# Study Questions: A Nanobody Against a DUF6680 Family Protein

The surface covered here, on a DUF6680 family protein from Bradyrhizobium, is mostly helical, with a neighbouring loop. It mixes acidic side chains, a few lysines, and greasy or aromatic patches. The binder is a nanobody. All structures are modelled, and every verdict on binding is likewise a computed prediction, not a laboratory measurement. Numbering runs sequentially along each chain shown.

Target sequence: MEGFREKNARRLTIFRTLMATRATNQSPAHVEALNAAPIDFYKDKQVMDAWEEYFMHLTSEPGNNPTWGPRRVDLFVKLLALIGAKVGYDFNVAQMNRIYFPNGRSRHR

Starting nanobody, the first parent sequence: QVQLQESGGGLVQAGGSLRLSCAVSGITISDYNMYWYRQAPGKQRELVAIIRSDGSTLYADSAKGRFTISRDNTKNTVYLQMDNLKPEDTAVYYCNARNSDGMYWGQGTQVTVSS

Structure prediction before any mutation:
């Protein structure tokens, strides 16, 4: 059986990879980290609920819906904040946006 | 060895109903989150319904009000009841199981909705 420390190390790696690749959300590293989350966070209801909501949105058809992109970002940032909290980072959504976009702009498109 | 076997697909006229089944062996479905995906030709695979280990459910907007996911833990089987079917529901439907120990896919069942 896999130990507590090994699972926590994988959770931290998921968080760091998602943070590092948040601007390249289709990169292989980003996709791999995103797909690992439902395994390593399975018993965490908050993370799993956010992951499933985000993933369901990702697989939906964007069509001509102008809110599809902004909603993807909102759902992703919510998921990232919840994962971060579980591995020792206490960010809110506004702080997550500022960390990546230091010139005062959020990335909503 | 874990096996997920979908069944209940077929040809149905628009407005009709089908009930898909996913018979599972090798794992206990109450320990897993269970998912139904679908994939139409030339499109990406779409997540349409979830029943979690705690029994809560979530549906894609394309499925809300028409599809119902359920399970029977004594038969180790997950169901997708599909009502008021439309031609755009035509796809191969896949059952998927996930938890901290693993992730497993079925081989799919074809659903075809004619006008």
């Amino acid at each position: 059986m896999e130990g507590f420390r090994e699972k926590n190390a994988r959770r931290l790696t998921i968080f760091r990879t998602l943070m590092a690749t948040r601007a390249t959300n289709q990169s292989p590293a980003h996709v791999e980290a995103l797909n690992a989350a439902p395994i390593d966070f399975y018993k965490d209801k908050q993370v799993m609920d956010a992951w499933e909501e985000y993933f369901m949105h990702l697989t939906s058809e964007p069509g001509n819906n102008p809110t599809w992109g902004p909603r993807r970002v909102d759902l992703f940032v919510k998921l990232l904040a919840l994962i971060g909290a579980k591995v020792g980072y206490d960010f809110n959504v506004a702080q997550m946006n500022r960390i990546y976009f230091p010139n005062g702009r959020s990335r909503h498109r | 060895q874990v096996q997920l076997q979908e069944s209940g697909g077929g040809l149905v006229q628009a407005g009709g109903s089908l009930r898909l089944s996913c018979a599972v062996s090798g794992i206990t479905i109450s320990d897993y989150n269970m998912y139904w995906y679908r994939q139409a030709p030339g499109k990406q695979r779409e997540l349409v319904a979830i029943i979690r280990s705690d029994g809560s459910t979530l549906y894609a907007d394309s499925a809300k009000g028409r599809f119902t996911i359920s399970r029977d833990n004594t038969k180790n089987t997950v169901y997708l009841q599909m009502d008021n079917l439309k031609p755009e529901d035509t796809a191969v439907y896949y059952c998927n199981a996930r938890n901290s120990d693993g992730m497993y896919w079925g081989q799919g069942t074809q659903v075809t909705v004619s006008s």

On the target, Asp49, Glu52 and Glu53 supply negative charge, Lys45 supplies positive charge, and Pro38, Tyr42, Phe55 and Met56 offer greasy or aromatic surface. In the starting nanobody, Arg52 forms salt bridges with Asp49 and Glu52, Asp54 pairs with Lys45, and Leu47, Ile50, Leu58 and Ala60 gather around Met56. Each candidate below alters the current parent sequence, which is replaced only when a candidate is predicted to bind more tightly.

**Candidate 1**

Problem: Binder Asn33, in CDR1, hydrogen-bonds to target Glu52. What does the change asparagine 33 to aspartic acid do?

Solution: It is predicted to bind far more weakly, so the parent sequence stays. The model no longer places the binder reliably. A likely reason is repulsion, since the new side chain brings negative charge towards an acidic residue.

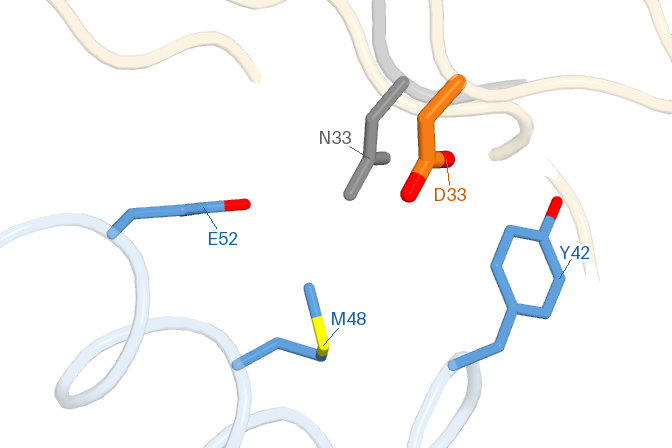
Asparagine 33 to aspartic acid, near target Tyr42, Met48 and Glu52; old side chain gray, new one orange, target residues blue. In every panel, a dashed line is a polar contact in that particular model; a bond that most other predictions lack is treated as absent in the text.

**Candidate 2**

Problem: Leu58 in CDR2 lies against target Glu52, Glu53 and Met56, while Asn99 and Ser100 in CDR3 rest on Tyr42. What follows from leucine 58 to proline, asparagine 99 to isoleucine and serine 100 to lysine together?

Solution: Predicted binding is far weaker, and the parent sequence is kept. No dependable arrangement of the complex emerges. Proline is smaller than leucine and may cover less of the surface, but three changes came together and none can be blamed alone.

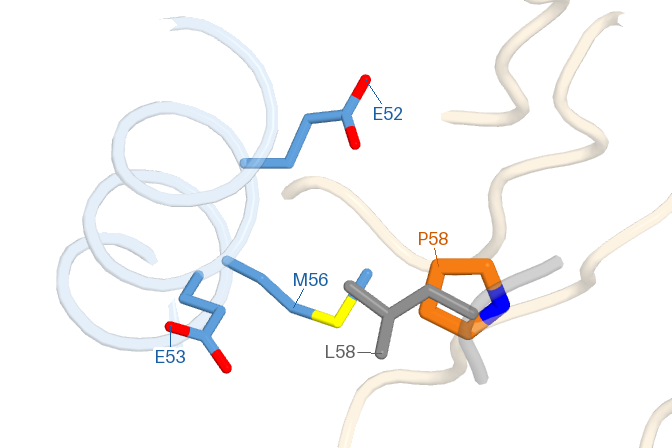
Leucine 58 to proline, with target Glu52, Glu53 and Met56.

**Candidate 3**

Problem: Tyr59, at the end of CDR2, only grazes target Met56. What happens with tyrosine 59 to glycine?

Solution: This candidate, too, is predicted to bind far more weakly, and the parent sequence stands. The modelled placement becomes untrustworthy. So slight a contact does not explain so large a loss.

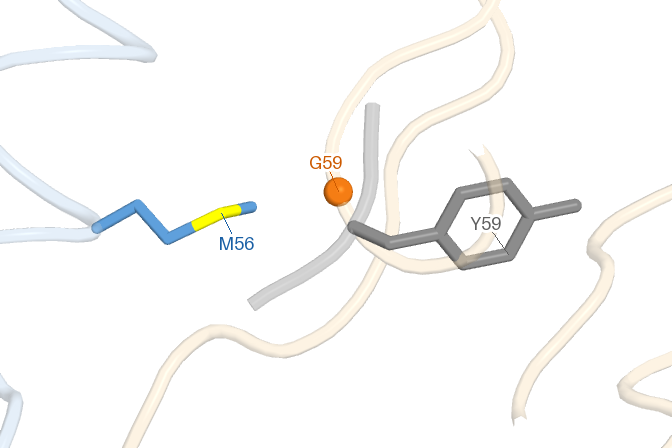
Tyrosine 59 to glycine, with target Met56.

**Candidate 4**

Problem: Asn33 still hydrogen-bonds to target Glu52. How does a large aromatic residue fare there, with asparagine 33 to tyrosine?

Solution: Far more weakly, according to the prediction; the parent sequence remains. The interface is no longer modelled with confidence. Tyrosine is much bulkier than asparagine, so crowding is a plausible cause.

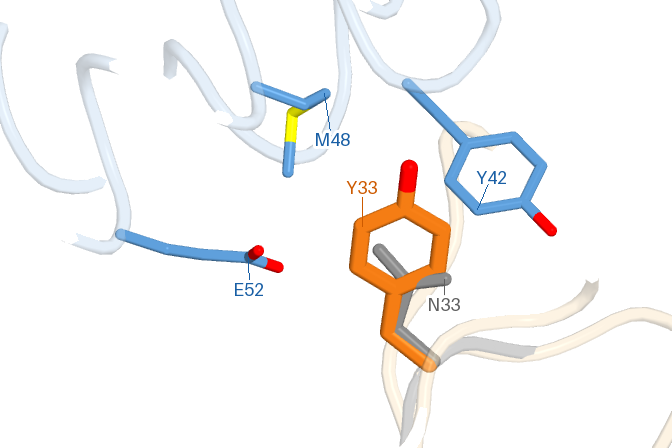
Asparagine 33 to tyrosine, laid onto the earlier design's pose, with target Tyr42, Met48 and Glu52.

**Candidate 5**

Problem: Asp54 in CDR2 forms a salt bridge with target Lys45. What does aspartic acid 54 to alanine do?

Solution: The candidate is predicted to bind far more weakly and is set aside. The model cannot settle the complex. Alanine has no charge to offer the lysine, which probably contributes.

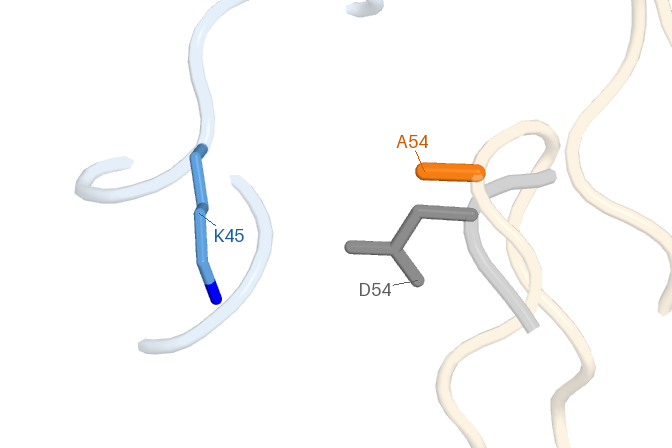
Aspartic acid 54 to alanine, with target Lys45.

**Candidate 6**

Problem: Tyr35 in CDR1 both hydrogen-bonds to target Glu52 and lies against it. Can another ring serve, with tyrosine 35 to histidine?

Solution: Predicted binding drops by a large margin, leaving the parent sequence in place. The pose is lost. Histidine is polar and aromatic but smaller, so it may not fill tyrosine's place.

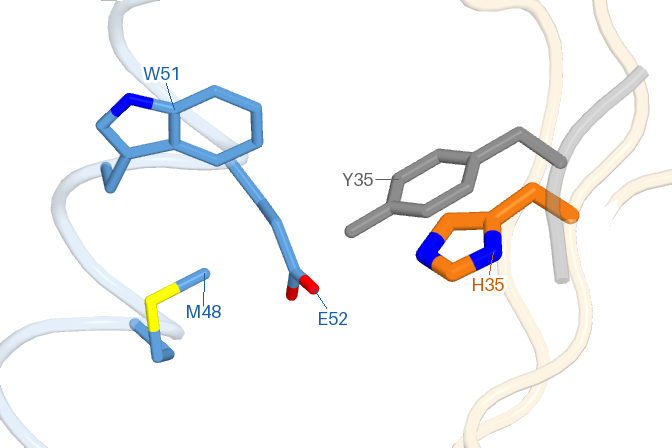
Tyrosine 35 to histidine, with target Met48, Trp51 and Glu52.

**Candidate 7**

Problem: Ile50 touches target Glu52 and Met56, Tyr59 grazes Met56, and Asn99 rests on Tyr42. What is the joint effect of isoleucine 50 to lysine, tyrosine 59 to isoleucine and asparagine 99 to tyrosine?

Solution: The trio is predicted to bind far more weakly, and the parent sequence is unchanged. No reliable contacts remain to inspect. Lysine's charge might have been expected to suit Glu52, but the joint test cannot show which change does the harm.

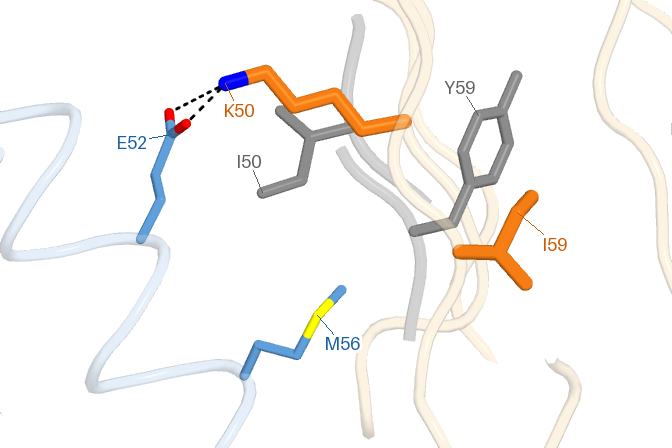
Isoleucine 50 to lysine and tyrosine 59 to isoleucine, with target Glu52 and Met56.

**Candidate 8**

Problem: Tyr35 again, with its hydrogen bond to target Glu52. What if only the hydroxyl goes, in tyrosine 35 to phenylalanine?

Solution: The prediction is far weaker binding, and the parent sequence holds. The model again loses its grip on the complex. Phenylalanine keeps the ring but cannot make the side-chain hydrogen bond, a likely part of the loss.

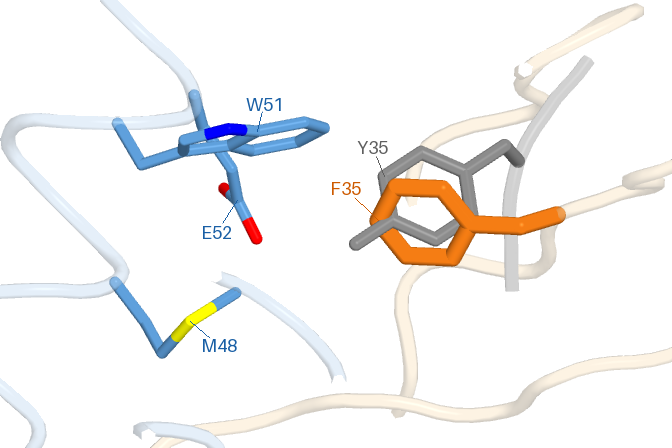
Tyrosine 35 to phenylalanine, with target Met48, Trp51 and Glu52.

**Candidate 9**

Problem: In CDR2, Ser53 hydrogen-bonds to target Tyr42, Leu58 lies against Glu52, Glu53 and Met56, and Tyr59 grazes Met56. What do serine 53 to aspartic acid, leucine 58 to lysine and tyrosine 59 to glycine do together?

Solution: The candidate is predicted to bind more tightly and becomes the new parent sequence. Asp53 keeps the bond to Tyr42 and adds a salt bridge with target Lys43. Lys58 covers the same three residues as leucine did, and Gly59 still grazes Met56. Asn33 and Tyr35 lose their contacts with Glu52. Better charge matching probably helps, though the three changes are not separated.

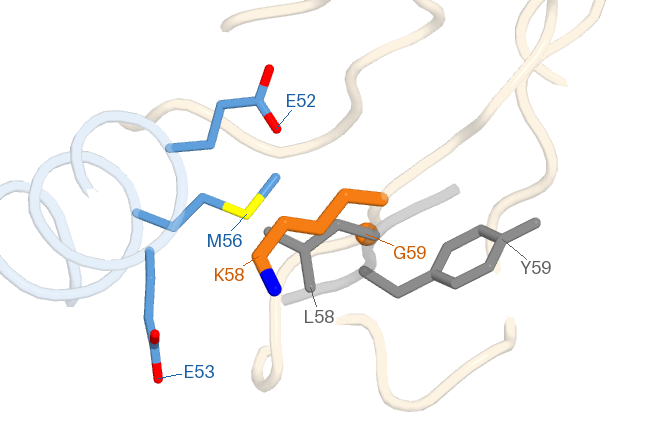
Leucine 58 to lysine and tyrosine 59 to glycine, with target Glu52, Glu53 and Met56.

**Candidate 10**

Problem: Asp31 hydrogen-bonds to target Tyr42 through its backbone, Tyr32 grazes Tyr42, and Arg52 forms salt bridges with Asp49 and Glu52, touches Met48 and sits near the like-charged Lys45. What follows from aspartic acid 31 to isoleucine, tyrosine 32 to aspartic acid and arginine 52 to phenylalanine?

Solution: Far weaker binding is predicted, so the parent sequence is retained. The complex is not modelled dependably. Phenylalanine cannot replace arginine's salt bridges, a probable factor within a mixed set.

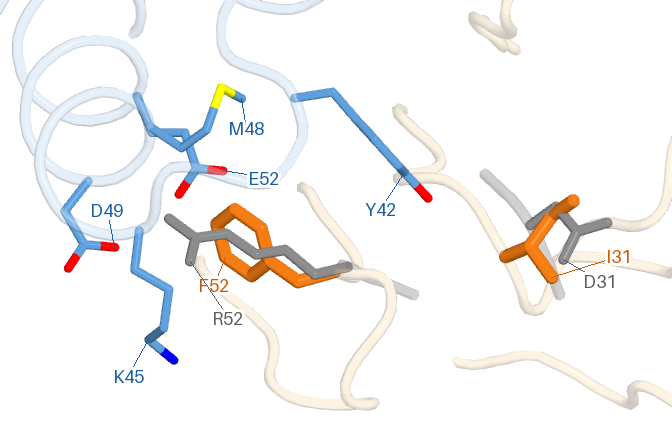
Arginine 52 to phenylalanine and aspartic acid 31 to isoleucine, laid onto the earlier design's pose, with target Tyr42, Lys45, Met48, Asp49 and Glu52.

**Candidate 11**

Problem: In this parent sequence Tyr32 grazes target Tyr42, Tyr35 lightly meets Pro38, Met48 and Trp51, and Gly59 grazes Met56. What do tyrosine 32 to glycine, tyrosine 35 to phenylalanine and glycine 59 to methionine do?

Solution: They are predicted to bind far more weakly, and nothing is carried forward. The placement fails. The light contacts do not explain the size of the loss, nor which change causes it.

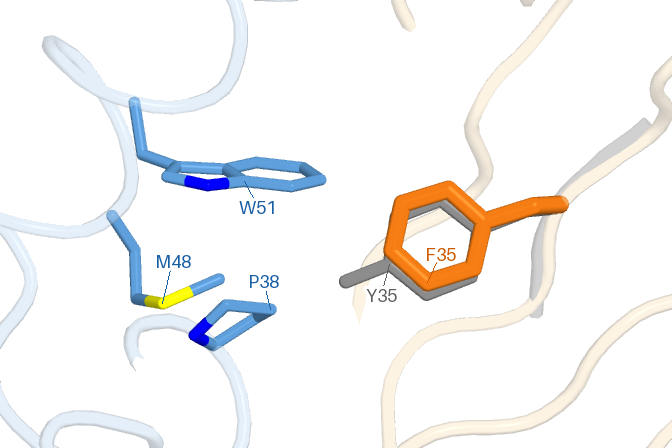
Tyrosine 35 to phenylalanine, with target Pro38, Met48 and Trp51.

**Candidate 12**

Problem: Tyr32 grazes target Tyr42, Asn33 lies against Tyr42, and Gly102 in CDR3 grazes Ile39. What happens with tyrosine 32 to glutamic acid, asparagine 33 to leucine and glycine 102 to glutamic acid?

Solution: The candidate is predicted to bind more weakly, though the model still finds an interface; the parent sequence stays. Glu32 gains a hydrogen bond to Tyr42, but Leu33 only skims Glu52. Elsewhere, Asp53 loses its hydrogen bond to Tyr42, and Lys58 its contact with Glu52. Added negative charge near an acidic surface may contribute, but the changes are not isolated.

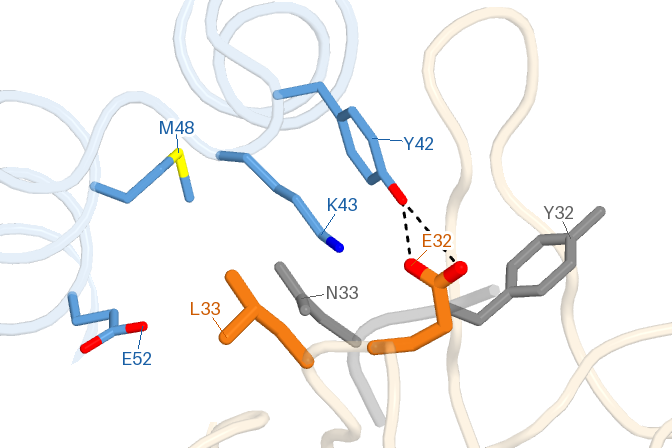
Asparagine 33 to leucine and tyrosine 32 to glutamic acid, with target Tyr42, Lys43, Met48 and Glu52.

**Candidate 13**

Problem: Tyr35 makes light contacts, Arg52 bridges target Asp49 and Glu52, and Asp53 pairs with Lys43 and bonds to Tyr42. What is the effect of tyrosine 35 to serine, arginine 52 to valine and aspartic acid 53 to glutamic acid?

Solution: Predicted binding is far weaker, and the parent sequence survives. No trustworthy interface is left. Valine removes arginine's charge, a likely contributor, but the separate effects stay unknown.

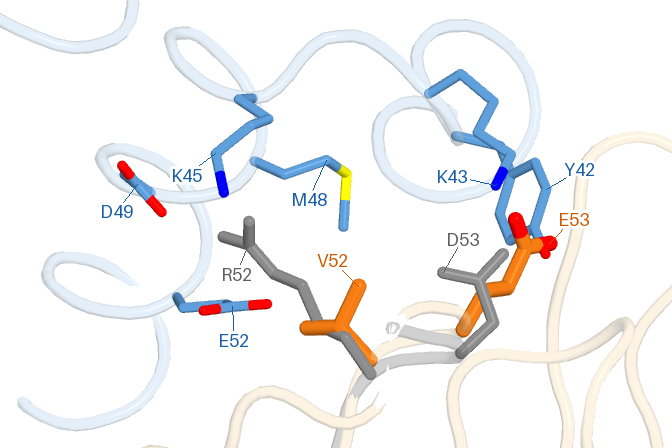
Arginine 52 to valine and aspartic acid 53 to glutamic acid, laid onto the earlier design's pose, with target Tyr42, Lys43, Lys45, Met48, Asp49 and Glu52.

**Candidate 14**

Problem: Ile50 in CDR2 touches target Glu52 and Met56. What does isoleucine 50 to serine do?

Solution: This single change is predicted to bind more tightly and joins the parent sequence. Ser50 hydrogen-bonds to Glu52, and Tyr35 regains its own hydrogen bond there, while Tyr37 lets go of Phe55. A small polar side chain probably suits the glutamate better than a greasy one.

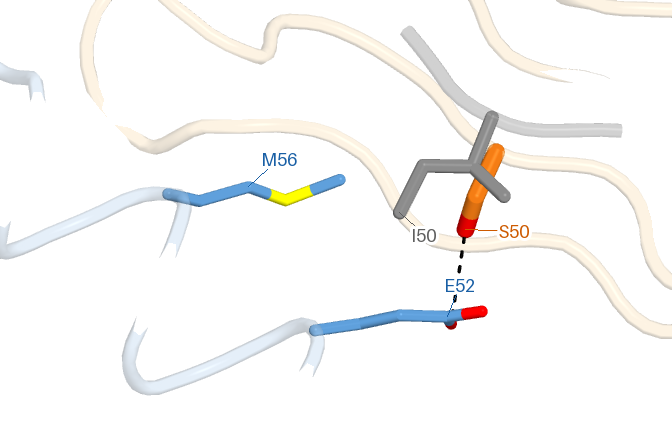
Isoleucine 50 to serine, with target Glu52 and Met56.

**Candidate 15**

Problem: Asn33 now hydrogen-bonds to the backbone of target Tyr42 and lies against that residue. What does asparagine 33 to aspartic acid do in this setting?

Solution: It is predicted to bind about equally well, so the parent sequence keeps asparagine. Asp33 still touches Tyr42, but Tyr35 loses its hydrogen bond to Glu52. The new charge may matter less than in candidate 1 because Asn33 no longer contacts Glu52 here.

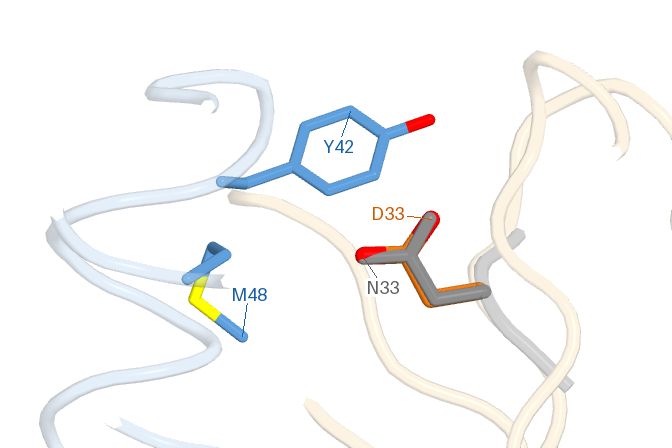
Asparagine 33 to aspartic acid, with target Tyr42 and Met48.

**Candidate 16**

Problem: Arg98 in CDR3 lies against target Pro38. What does arginine 98 to lysine do, keeping the positive charge?

Solution: The candidate is predicted to bind more tightly and replaces the parent sequence. Lys98 meets the same proline, so the listed contacts do not explain the gain.

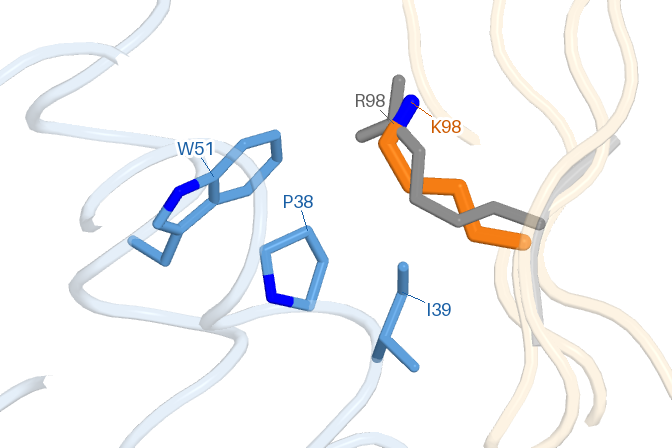
Arginine 98 to lysine, with target Pro38, Ile39 and Trp51.

The last candidate is the best overall, and is predicted to bind far more tightly than the starting nanobody. It carries Ser50, Asp53, Lys58, Gly59 and Lys98.

Final sequence: QVQLQESGGGLVQAGGSLRLSCAVSGITISDYNMYWYRQAPGKQRELVASIRDDGSTKGADSAKGRFTISRDNTKNTVYLQMDNLKPEDTAVYYCNAKNSDGMYWGQGTQVTVSS

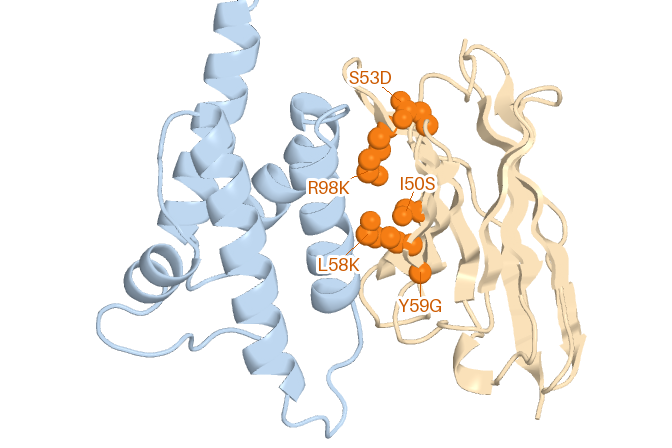
The whole final complex, target pale blue and binder pale orange, with side chains that differ from the start as orange spheres.

**What this target wants from a binder**

The predictions favor positive charge facing the target's acidic helix: in the final model, Arg52 and Lys58 both form salt bridges with Asp49 and Glu52. Replacements that strip the charge from position 52 fare badly, though only in combinations. Position 50 favors a small polar residue, with serine supported by a single change. Aspartic acid at 53 suits target Tyr42 and Lys43, but its benefit was never isolated.

Tyrosine is favored at 35, where histidine and phenylalanine each fail alone in the starting design. Asparagine is the safest choice at 33: tyrosine fails there, while aspartic acid depends on the surrounding design. Asp54 is worth keeping, since alanine fails, although its salt bridge is not among the final contacts. Glycine at 59 fails alone but is tolerated beside Asp53 and Lys58, so context matters.

Around these, Leu47 and Ala60 cover greasy Met56, Lys98 meets Pro38, and Asn99 and Ser100 rest on Tyr42. The predictions advise against uncharged residues at 52, a greasy residue at 50, and extra bulk at 33.